Scientist: The surface in question belongs to a siderophore-interacting protein from the Pseudomonas syringae group. A 71-residue minibinder covers a patch of its helices, strands and loops, with exposed backbone and several positive side chains.

The target's sequence is: TCGTWTWAVRDMFDSYLLIGDETAIPAIARRLEALPANRAALVVVEVANPQEQQVFFSAAQVDVIWIVRGEQNLLDVTRRLEMPEGKLYAWVATESALSRKLRRVLLDEFGLEEEFVKAAGYWKLDSTEE

The starting binder's sequence is: PYNFPWRRSYYERDGKRYTVLDIYYDGRYYYVEIEEDGDFFIVTARPAGPLPPEIYIFIDEVIDELWLARR

In silico complex, binder last:
């Protein structure tokens, strides 16, 4: 666990789609820093506060879409994305239920392969537990 | 390695594996569970709410490790 972290898929695809919220920003940032120069990345980040927006550093060609929670809806924006060209890998990290919905959009509406989509819920919205 | 004490353990329930992270960071205790549900990972934490960025990076590294182990 000491030493250099590497993202296993960083050079296996032509383009990368990274979708997340505030909880995912550190993971997104280091993935972008790991990409080689001849790759493209489309990044969609939902934040509650525009002050969470930041500059990402990458050798790759990066496009970033910032969404402010309450002004735009991450699921709606994802559905309308113009996907990057080539072999595409998708990475999703948001609230658990939303991540599942985003995963379904990518698989069912955009036709991505299951093995090319990694989705995780980084937190859960409080349930109606008693 | 990380500049905070941590412990990692595992348990299984109903055919699903759970990875537990016990983390002491900046004077506070954090309990994190990572549930594996097929190719999906679910993170829950106590206390709930936003975690320090360093903890999210730690969680991300654990999930990457778990994902690779399944491939």
């Amino acid at each position: 666990t000491c030493g250099t972290w590497t993202w296993a898929v960083r050079d296996m695809f032509d383009s990368y789609l990274l979708i997340g919220d505030e909880t995912a920003i550190p993971a997104i940032a280091r993935r972008l820093e790991a990409l080689p120069a001849n790759r493209a990345a489309l990044v969609v980040v939902e934040v509650a506060n525009p002050q969470e927006q930041q500059v990402f550093f990458s050798a790759a060609q990066v496009d970033v879409i910032w969404i402010v929670r309450g002004e735009q809806n991450l699921l709606d924006v994802t559905r309308r994305l113009e996907m990057p060209e080539g072999k595409l890998y998708a990475w999703v990290a948001t609230e658990s239920a939303l991540s599942r919905k985003l995963r379904r959009v990518l698989l069912d509406e955009f036709g991505l392969e299951e093995e090319f989509v990694k989705a995780a819920g980084y937190w859960k919205l409080d349930s109606t537990e008693e | 390695p990380y500049n905070f004490p941590w412990r990692r353990s595992y348990y299984e329930r109903d055919g699903k594996r759970y990875t537990v992270l016990d983390i002491y960071y900046d004077g506070r205790y954090y309990y994190v569970e990572i549930e594996e549900d097929g190719d999906f990972f679910i993170v829950t934490a106590r206390p709930a709410g936003p975690l320090p960025p360093e903890i999210y990076i730690f969680i991300d590294e654990v999930i990457d490790e778990l994902w690779l182990a399944r491939r």

Colleague: The binder lays a strand along target G121 and a helix against target R30 and R31. All the structures and binding effects here are computed, and however plausible, none is measured.

Scientist: Consider D37W/P53V. Binder D37 forms a salt bridge with target R100, and P53 grazes target P26. Does predicted binding rise, fall or hold?

Colleague: It falls sharply, and no reliable complex emerges. Tryptophan cannot keep the charge pairing, which may matter, though valine could share the blame.

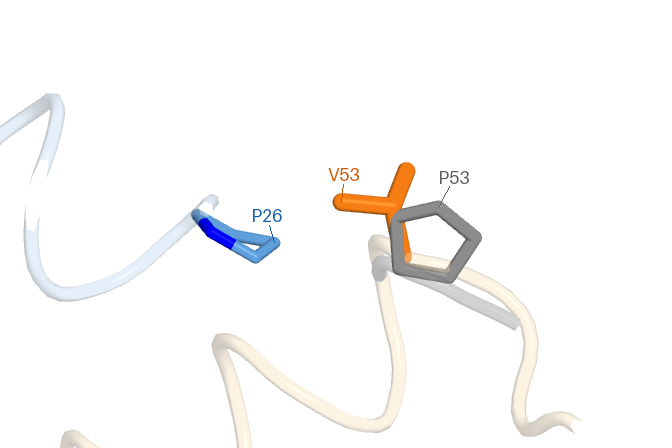
P53V overlaid on the earlier pose near target P26, with the old side chain gray, the new one orange and target residues blue. Here and below, any dashes link polar atoms that lie close in one sampled model; some don't hold up in repeat predictions, and the text doesn't count them.

Scientist: Evaluate V43M/D60E/W67M. Binder V43 makes a backbone hydrogen bond with target G121 and touches Y122. D60 pairs with target R30 and R31 and hydrogen-bonds to Y122, while W67 rests against target V9, Y89 and K118.

Colleague: Predicted affinity drops steeply, leaving the binder's placement uncertain. Glutamate keeps the charge, so its extra length or either methionine's shape may be the trouble.

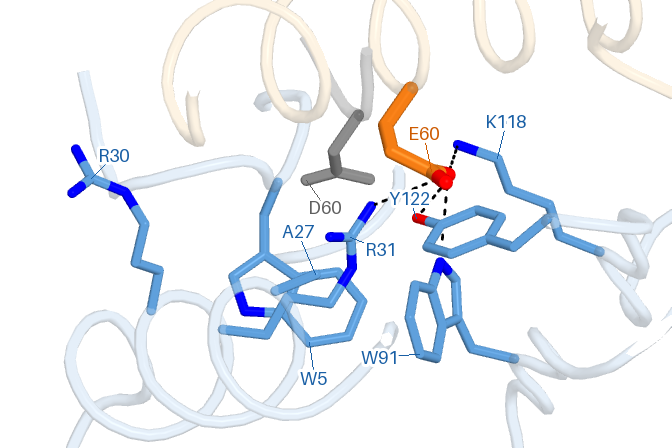
D60E among target R30, R31 and Y122.

Scientist: Is D60I/D64Y stronger or weaker? Both binder aspartates pair with target R31, D60 also with R30, and D64 with K118.

Colleague: Much weaker in the prediction, with no dependable pose. Removing both acids probably leaves that positive cluster poorly compensated.

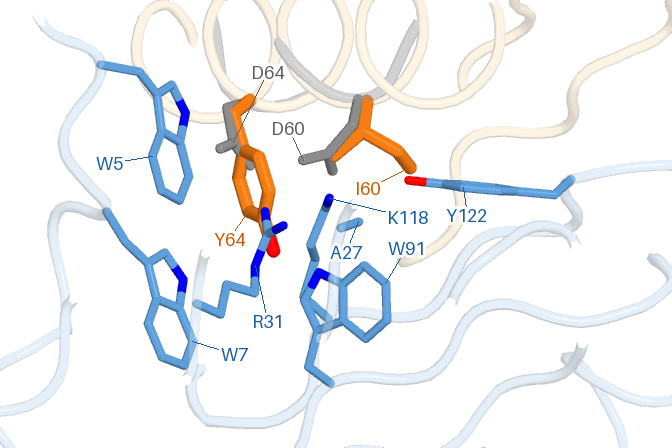
D60I/D64Y overlaid on the earlier pose near target R31, K118 and Y122.

Scientist: Take I63L/W67R. Both original residues lean on target K118, and W67 also on V9 and Y89. What happens to binding?

Colleague: It is predicted to fall a long way, with no settled docking. Arginine would trade a broad ring for a positive charge beside a lysine, but leucine's part is unresolved.

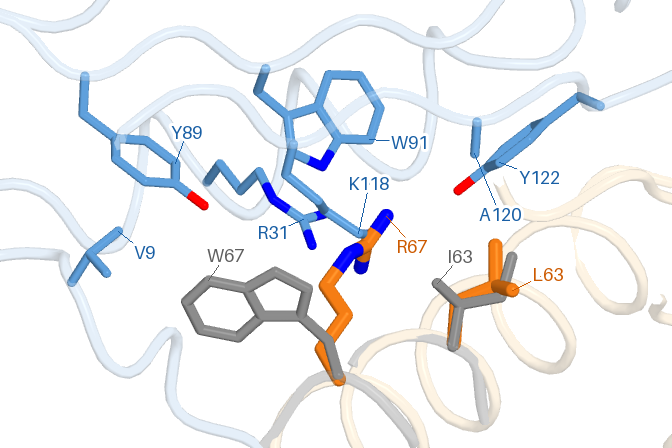
I63L/W67R overlaid on the earlier pose near target V9, Y89 and K118.

Scientist: How does V43Y/D60R/E61P affect affinity? Binder V43 lies along target G121 and Y122, D60 pairs with target R30 and R31, and E61 with R30 while touching W5.

Colleague: Computed affinity decreases greatly, and the arrangement is unclear. Arginine would face positive neighbours, proline tends to disrupt helices, and tyrosine adds bulk. Any could contribute.

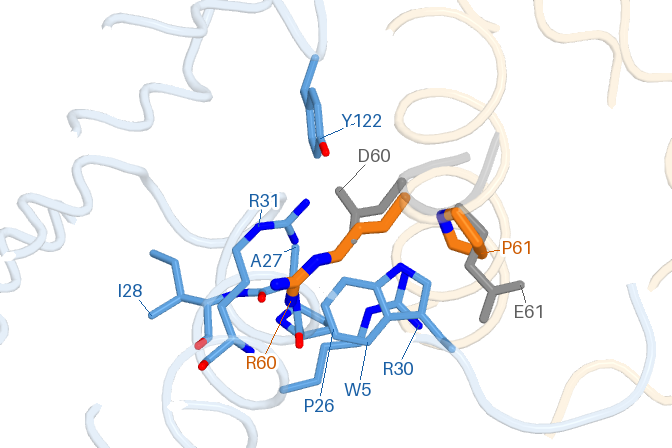
D60R/E61P overlaid on the earlier pose near target W5, R30 and R31.

Scientist: Stronger or weaker for Y56F/D64I? Binder Y56 touches target T23 and Y122, and D64 bridges target R31 and K118.

Colleague: Neither; the prediction is about equal, so the starting design remains the running best. F56 meets target A24, A27, W91 and Y122, while I64 only skims its neighbours. Binder D60 gains a hydrogen bond to target W91. These gains may offset the lost salt bridges, so an acid at 64 is not indispensable.

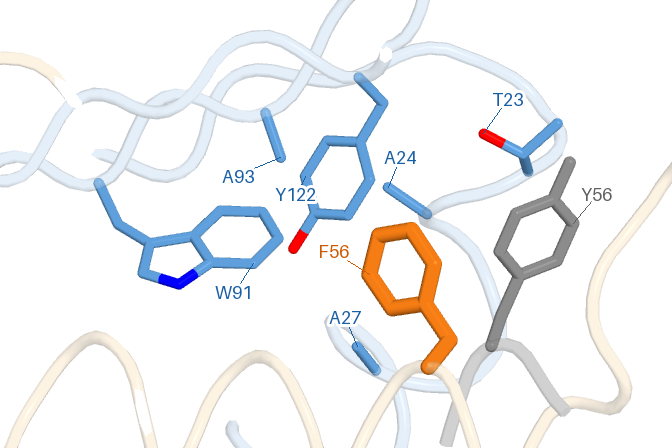
Y56F near target T23, A24, A27, W91 and Y122.

Scientist: Consider F40L/D60E/D64V. Binder F40 sits against target S99, R100, A119 and A120, and both aspartates engage target R31. Is binding raised, lowered or preserved?

Colleague: Greatly lowered, by prediction, without a trustworthy pose. D60E again appears in a poor candidate, but the smaller side chain at 40 and lost charge at 64 confound it.

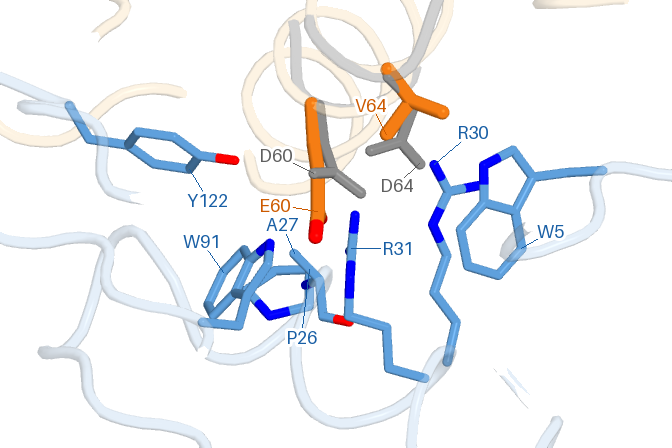
D60E/D64V overlaid on the earlier pose near target R30, R31 and Y122.

Scientist: Evaluate F41Y/I42T/D64E. Binder F41 touches target A120 and bonds to G121 through the backbone. I42 brushes target S96, R100 and G121, and D64 pairs with target R31 and K118.

Colleague: Predicted affinity increases greatly, making this the running best. Y41 and E64 keep the old contacts, T42 hydrogen-bonds to target S96, and binder F40 now reaches S96 too. A small hydroxyl side chain plausibly suits that polar spot, although no substitution is isolated.

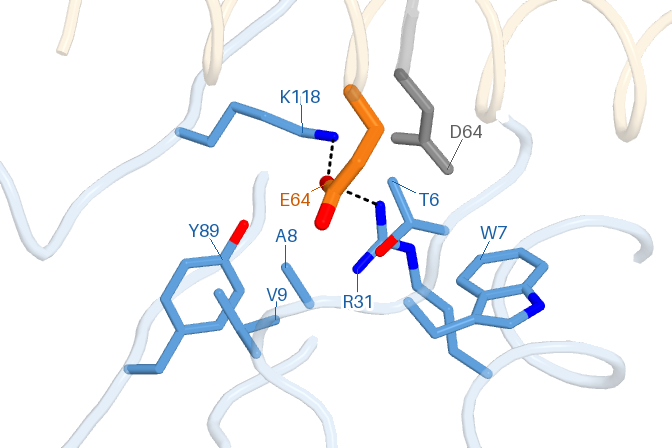
D64E near target R31, Y89 and K118.

Scientist: Which way does G49P/E61D go? Binder G49, in a loop, has no lasting target contact. E61 touches target W5 and pairs with R30.

Colleague: Neither way; modelled binding is about equal, and the pair is not kept. P49 meets target W123, while D61 keeps R30 but loses W5. Those changes may cancel.

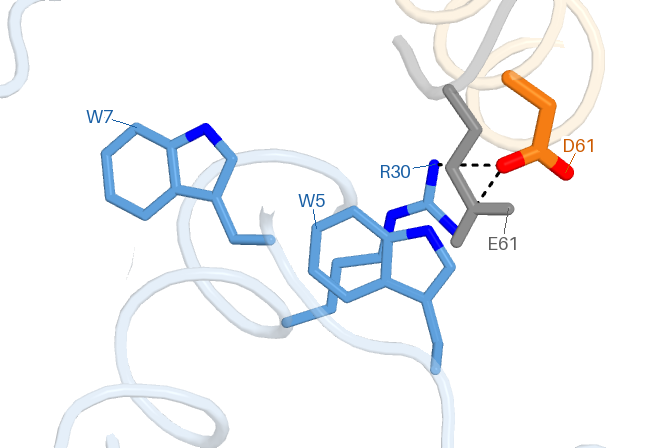
E61D near target W5 and R30.

Scientist: What does P53Q/E61R do to binding? Binder P53 rests on target P26, and E61 contacts target W5 and R30.

Colleague: The prediction lowers it drastically, with no credible docking. Charge reversal beside R30 would turn attraction into repulsion, and losing the proline contact may add to that.

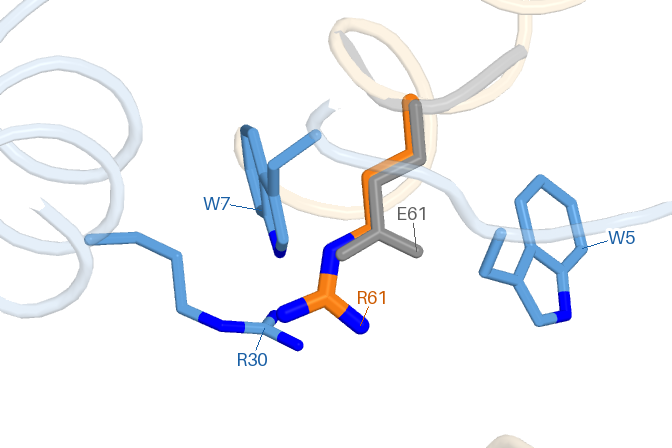
E61R overlaid on the earlier pose near target W5 and R30.

Scientist: Evaluate D37N/L68F. Binder D37 pairs with target R100, and L68 touches target A8.

Colleague: Expected affinity decreases sharply, and the binder finds no definite position. Asparagine keeps the shape but drops the charge, again suggesting that the salt bridge matters, though phenylalanine might also crowd A8.

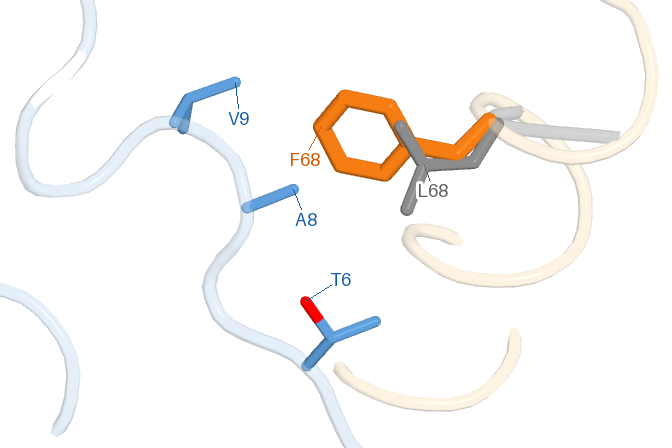
L68F overlaid on the earlier pose near target T6, A8 and V9.

Scientist: Is F40L/T44S stronger or weaker? Binder F40 spans target S96, S99, R100 and A119 through G121, while T44 touches target K124.

Colleague: Far weaker, as modelled. L40 keeps only R100 and A119, and S44 makes no consistent contact. Binder D37 loses target R100, and T42 loses its bond to target S96. The smaller side chains seem to support this strand less well.

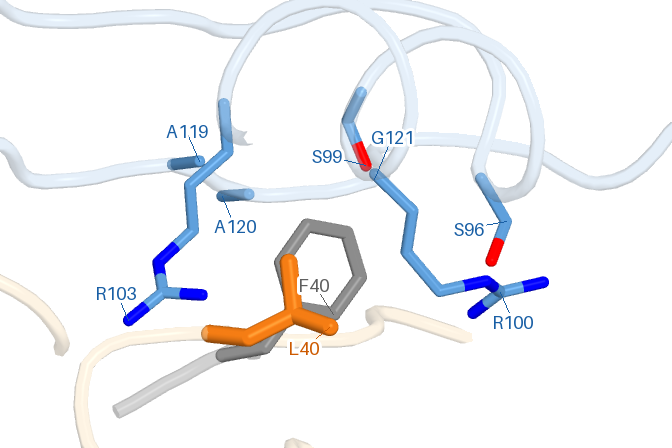
F40L near target S96, R100 and A119.

Scientist: Consider P1Q/E61D. Binder P1 has no regular target contact, and E61 meets target W5 and R30. Does binding rise, fall or hold?

Colleague: It rises in the prediction, and this becomes the running best. D61 keeps the salt bridge and hydrogen-bonds to W5, while Q1 stays uninvolved. The shorter acid may fit well, but it brought no gain alongside G49P, so the contacts don't fully explain this.

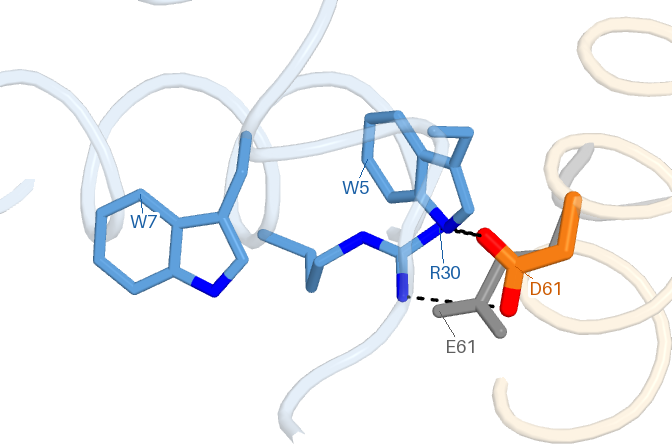
E61D beside target W5, W7 and R30.

Scientist: How does E64L/R71N affect affinity? Binder E64 bridges target R31 and K118, and R71 lies against target E115.

Colleague: Predicted affinity plunges, with no convincing complex. Leucine forfeits the salt bridges. Isoleucine was tolerated there alongside Y56F, however, so the surroundings or R71N may matter too.

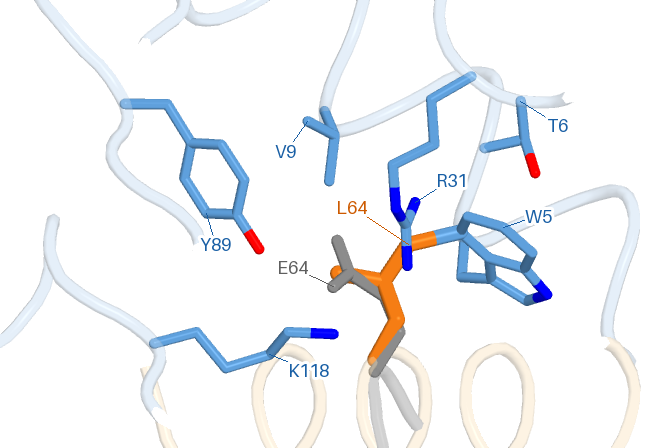
E64L overlaid on the earlier pose near target R31 and K118.

Scientist: Stronger or weaker with D39N/E64T? Binder D39 sits near the like-charged target E114, and E64 pairs with target R31 and K118.

Colleague: Much weaker, computationally. N39 bonds to the backbone of target E114 and A119, and T64 touches target W5 and hydrogen-bonds to R31. But the salt bridges at 64 vanish, as do the links from binder D37 to target R100 and binder T42 to target S96. The new bonds apparently cannot make up for that.

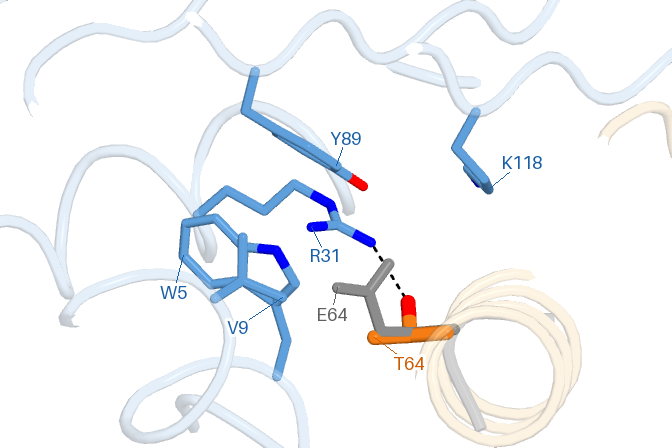
E64T near target W5, R31 and K118.

Scientist: Consider G49P/I59Y. Neither binder residue has a persistent target contact. What becomes of binding?

Colleague: It is predicted to rise, giving a new running best. P49 touches target T23, while Y59 lies against target Y122 and hydrogen-bonds to its backbone. Binder Y56 gives up Y122, and D61 its bond to target W5. Tyrosine plausibly adds both surface and a polar anchor, and proline may stiffen the loop, but their shares are unknown.

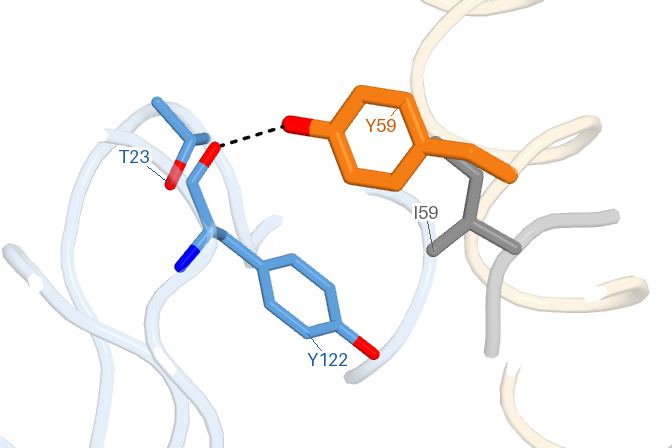
I59Y near target T23 and Y122.

Scientist: Evaluate Y56N/I63F. Binder Y56 now touches target T23 and P26, and I63 touches target Y122.

Colleague: Computed affinity decreases heavily, and the pose is unresolved. Asparagine removes a ring that phenylalanine preserved earlier, while the new bulk at 63 may crowd Y122.

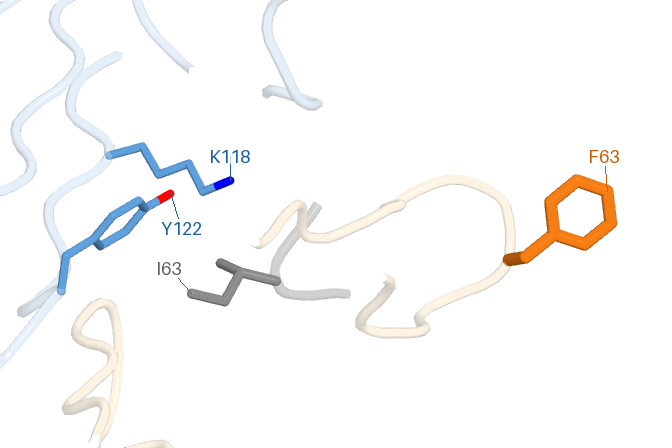
I63F overlaid on the earlier pose near target K118 and Y122.

Scientist: Which design comes out best overall?

Colleague: The one carrying P1Q/F41Y/I42T/G49P/I59Y/E61D/D64E. It is predicted to bind far better than the start, with a confidently modelled interface.

Its sequence is: QYNFPWRRSYYERDGKRYTVLDIYYDGRYYYVEIEEDGDFYTVTARPAPPLPPEIYIFYDDVIEELWLARR

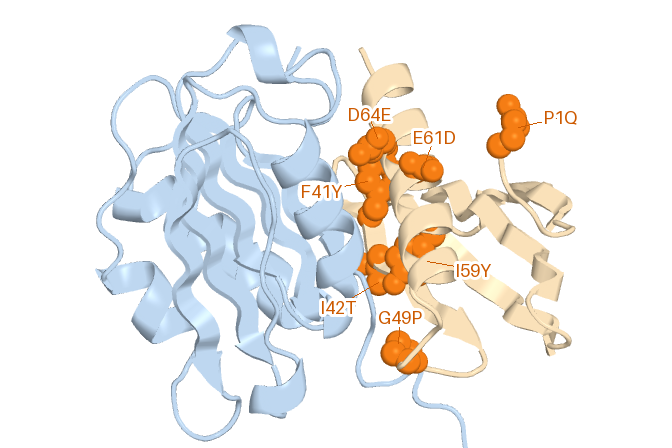
The final complex, with the target pale blue, the binder pale orange and side chains that differ from the start as orange spheres.

Scientist: So what does this target want from a binder?

Colleague: The predictions favor a strand whose backbone bonds to target G121 at binder positions 41 and 43. Around it, they favor an aromatic ring at 40, a small hydrogen-bonding threonine at 42 for target S96, and acids at 37 and 39 facing target R100 and R103.

On the binder's helix, they favor aspartate at 60 and acids at 61 and 64 for target R30 and R31, though 64 allows some latitude. Aromatic rings suit 56, against target T23 and P26, 59, against target Y122, and 67, against target K118.

They disfavor positive charges facing that basic patch, proline at 61, and shrinking the rings at 40, 56 or 67. Every candidate that replaces D37 or D60 fares badly. Since substitutions always came in groups, each single-position preference remains an inference.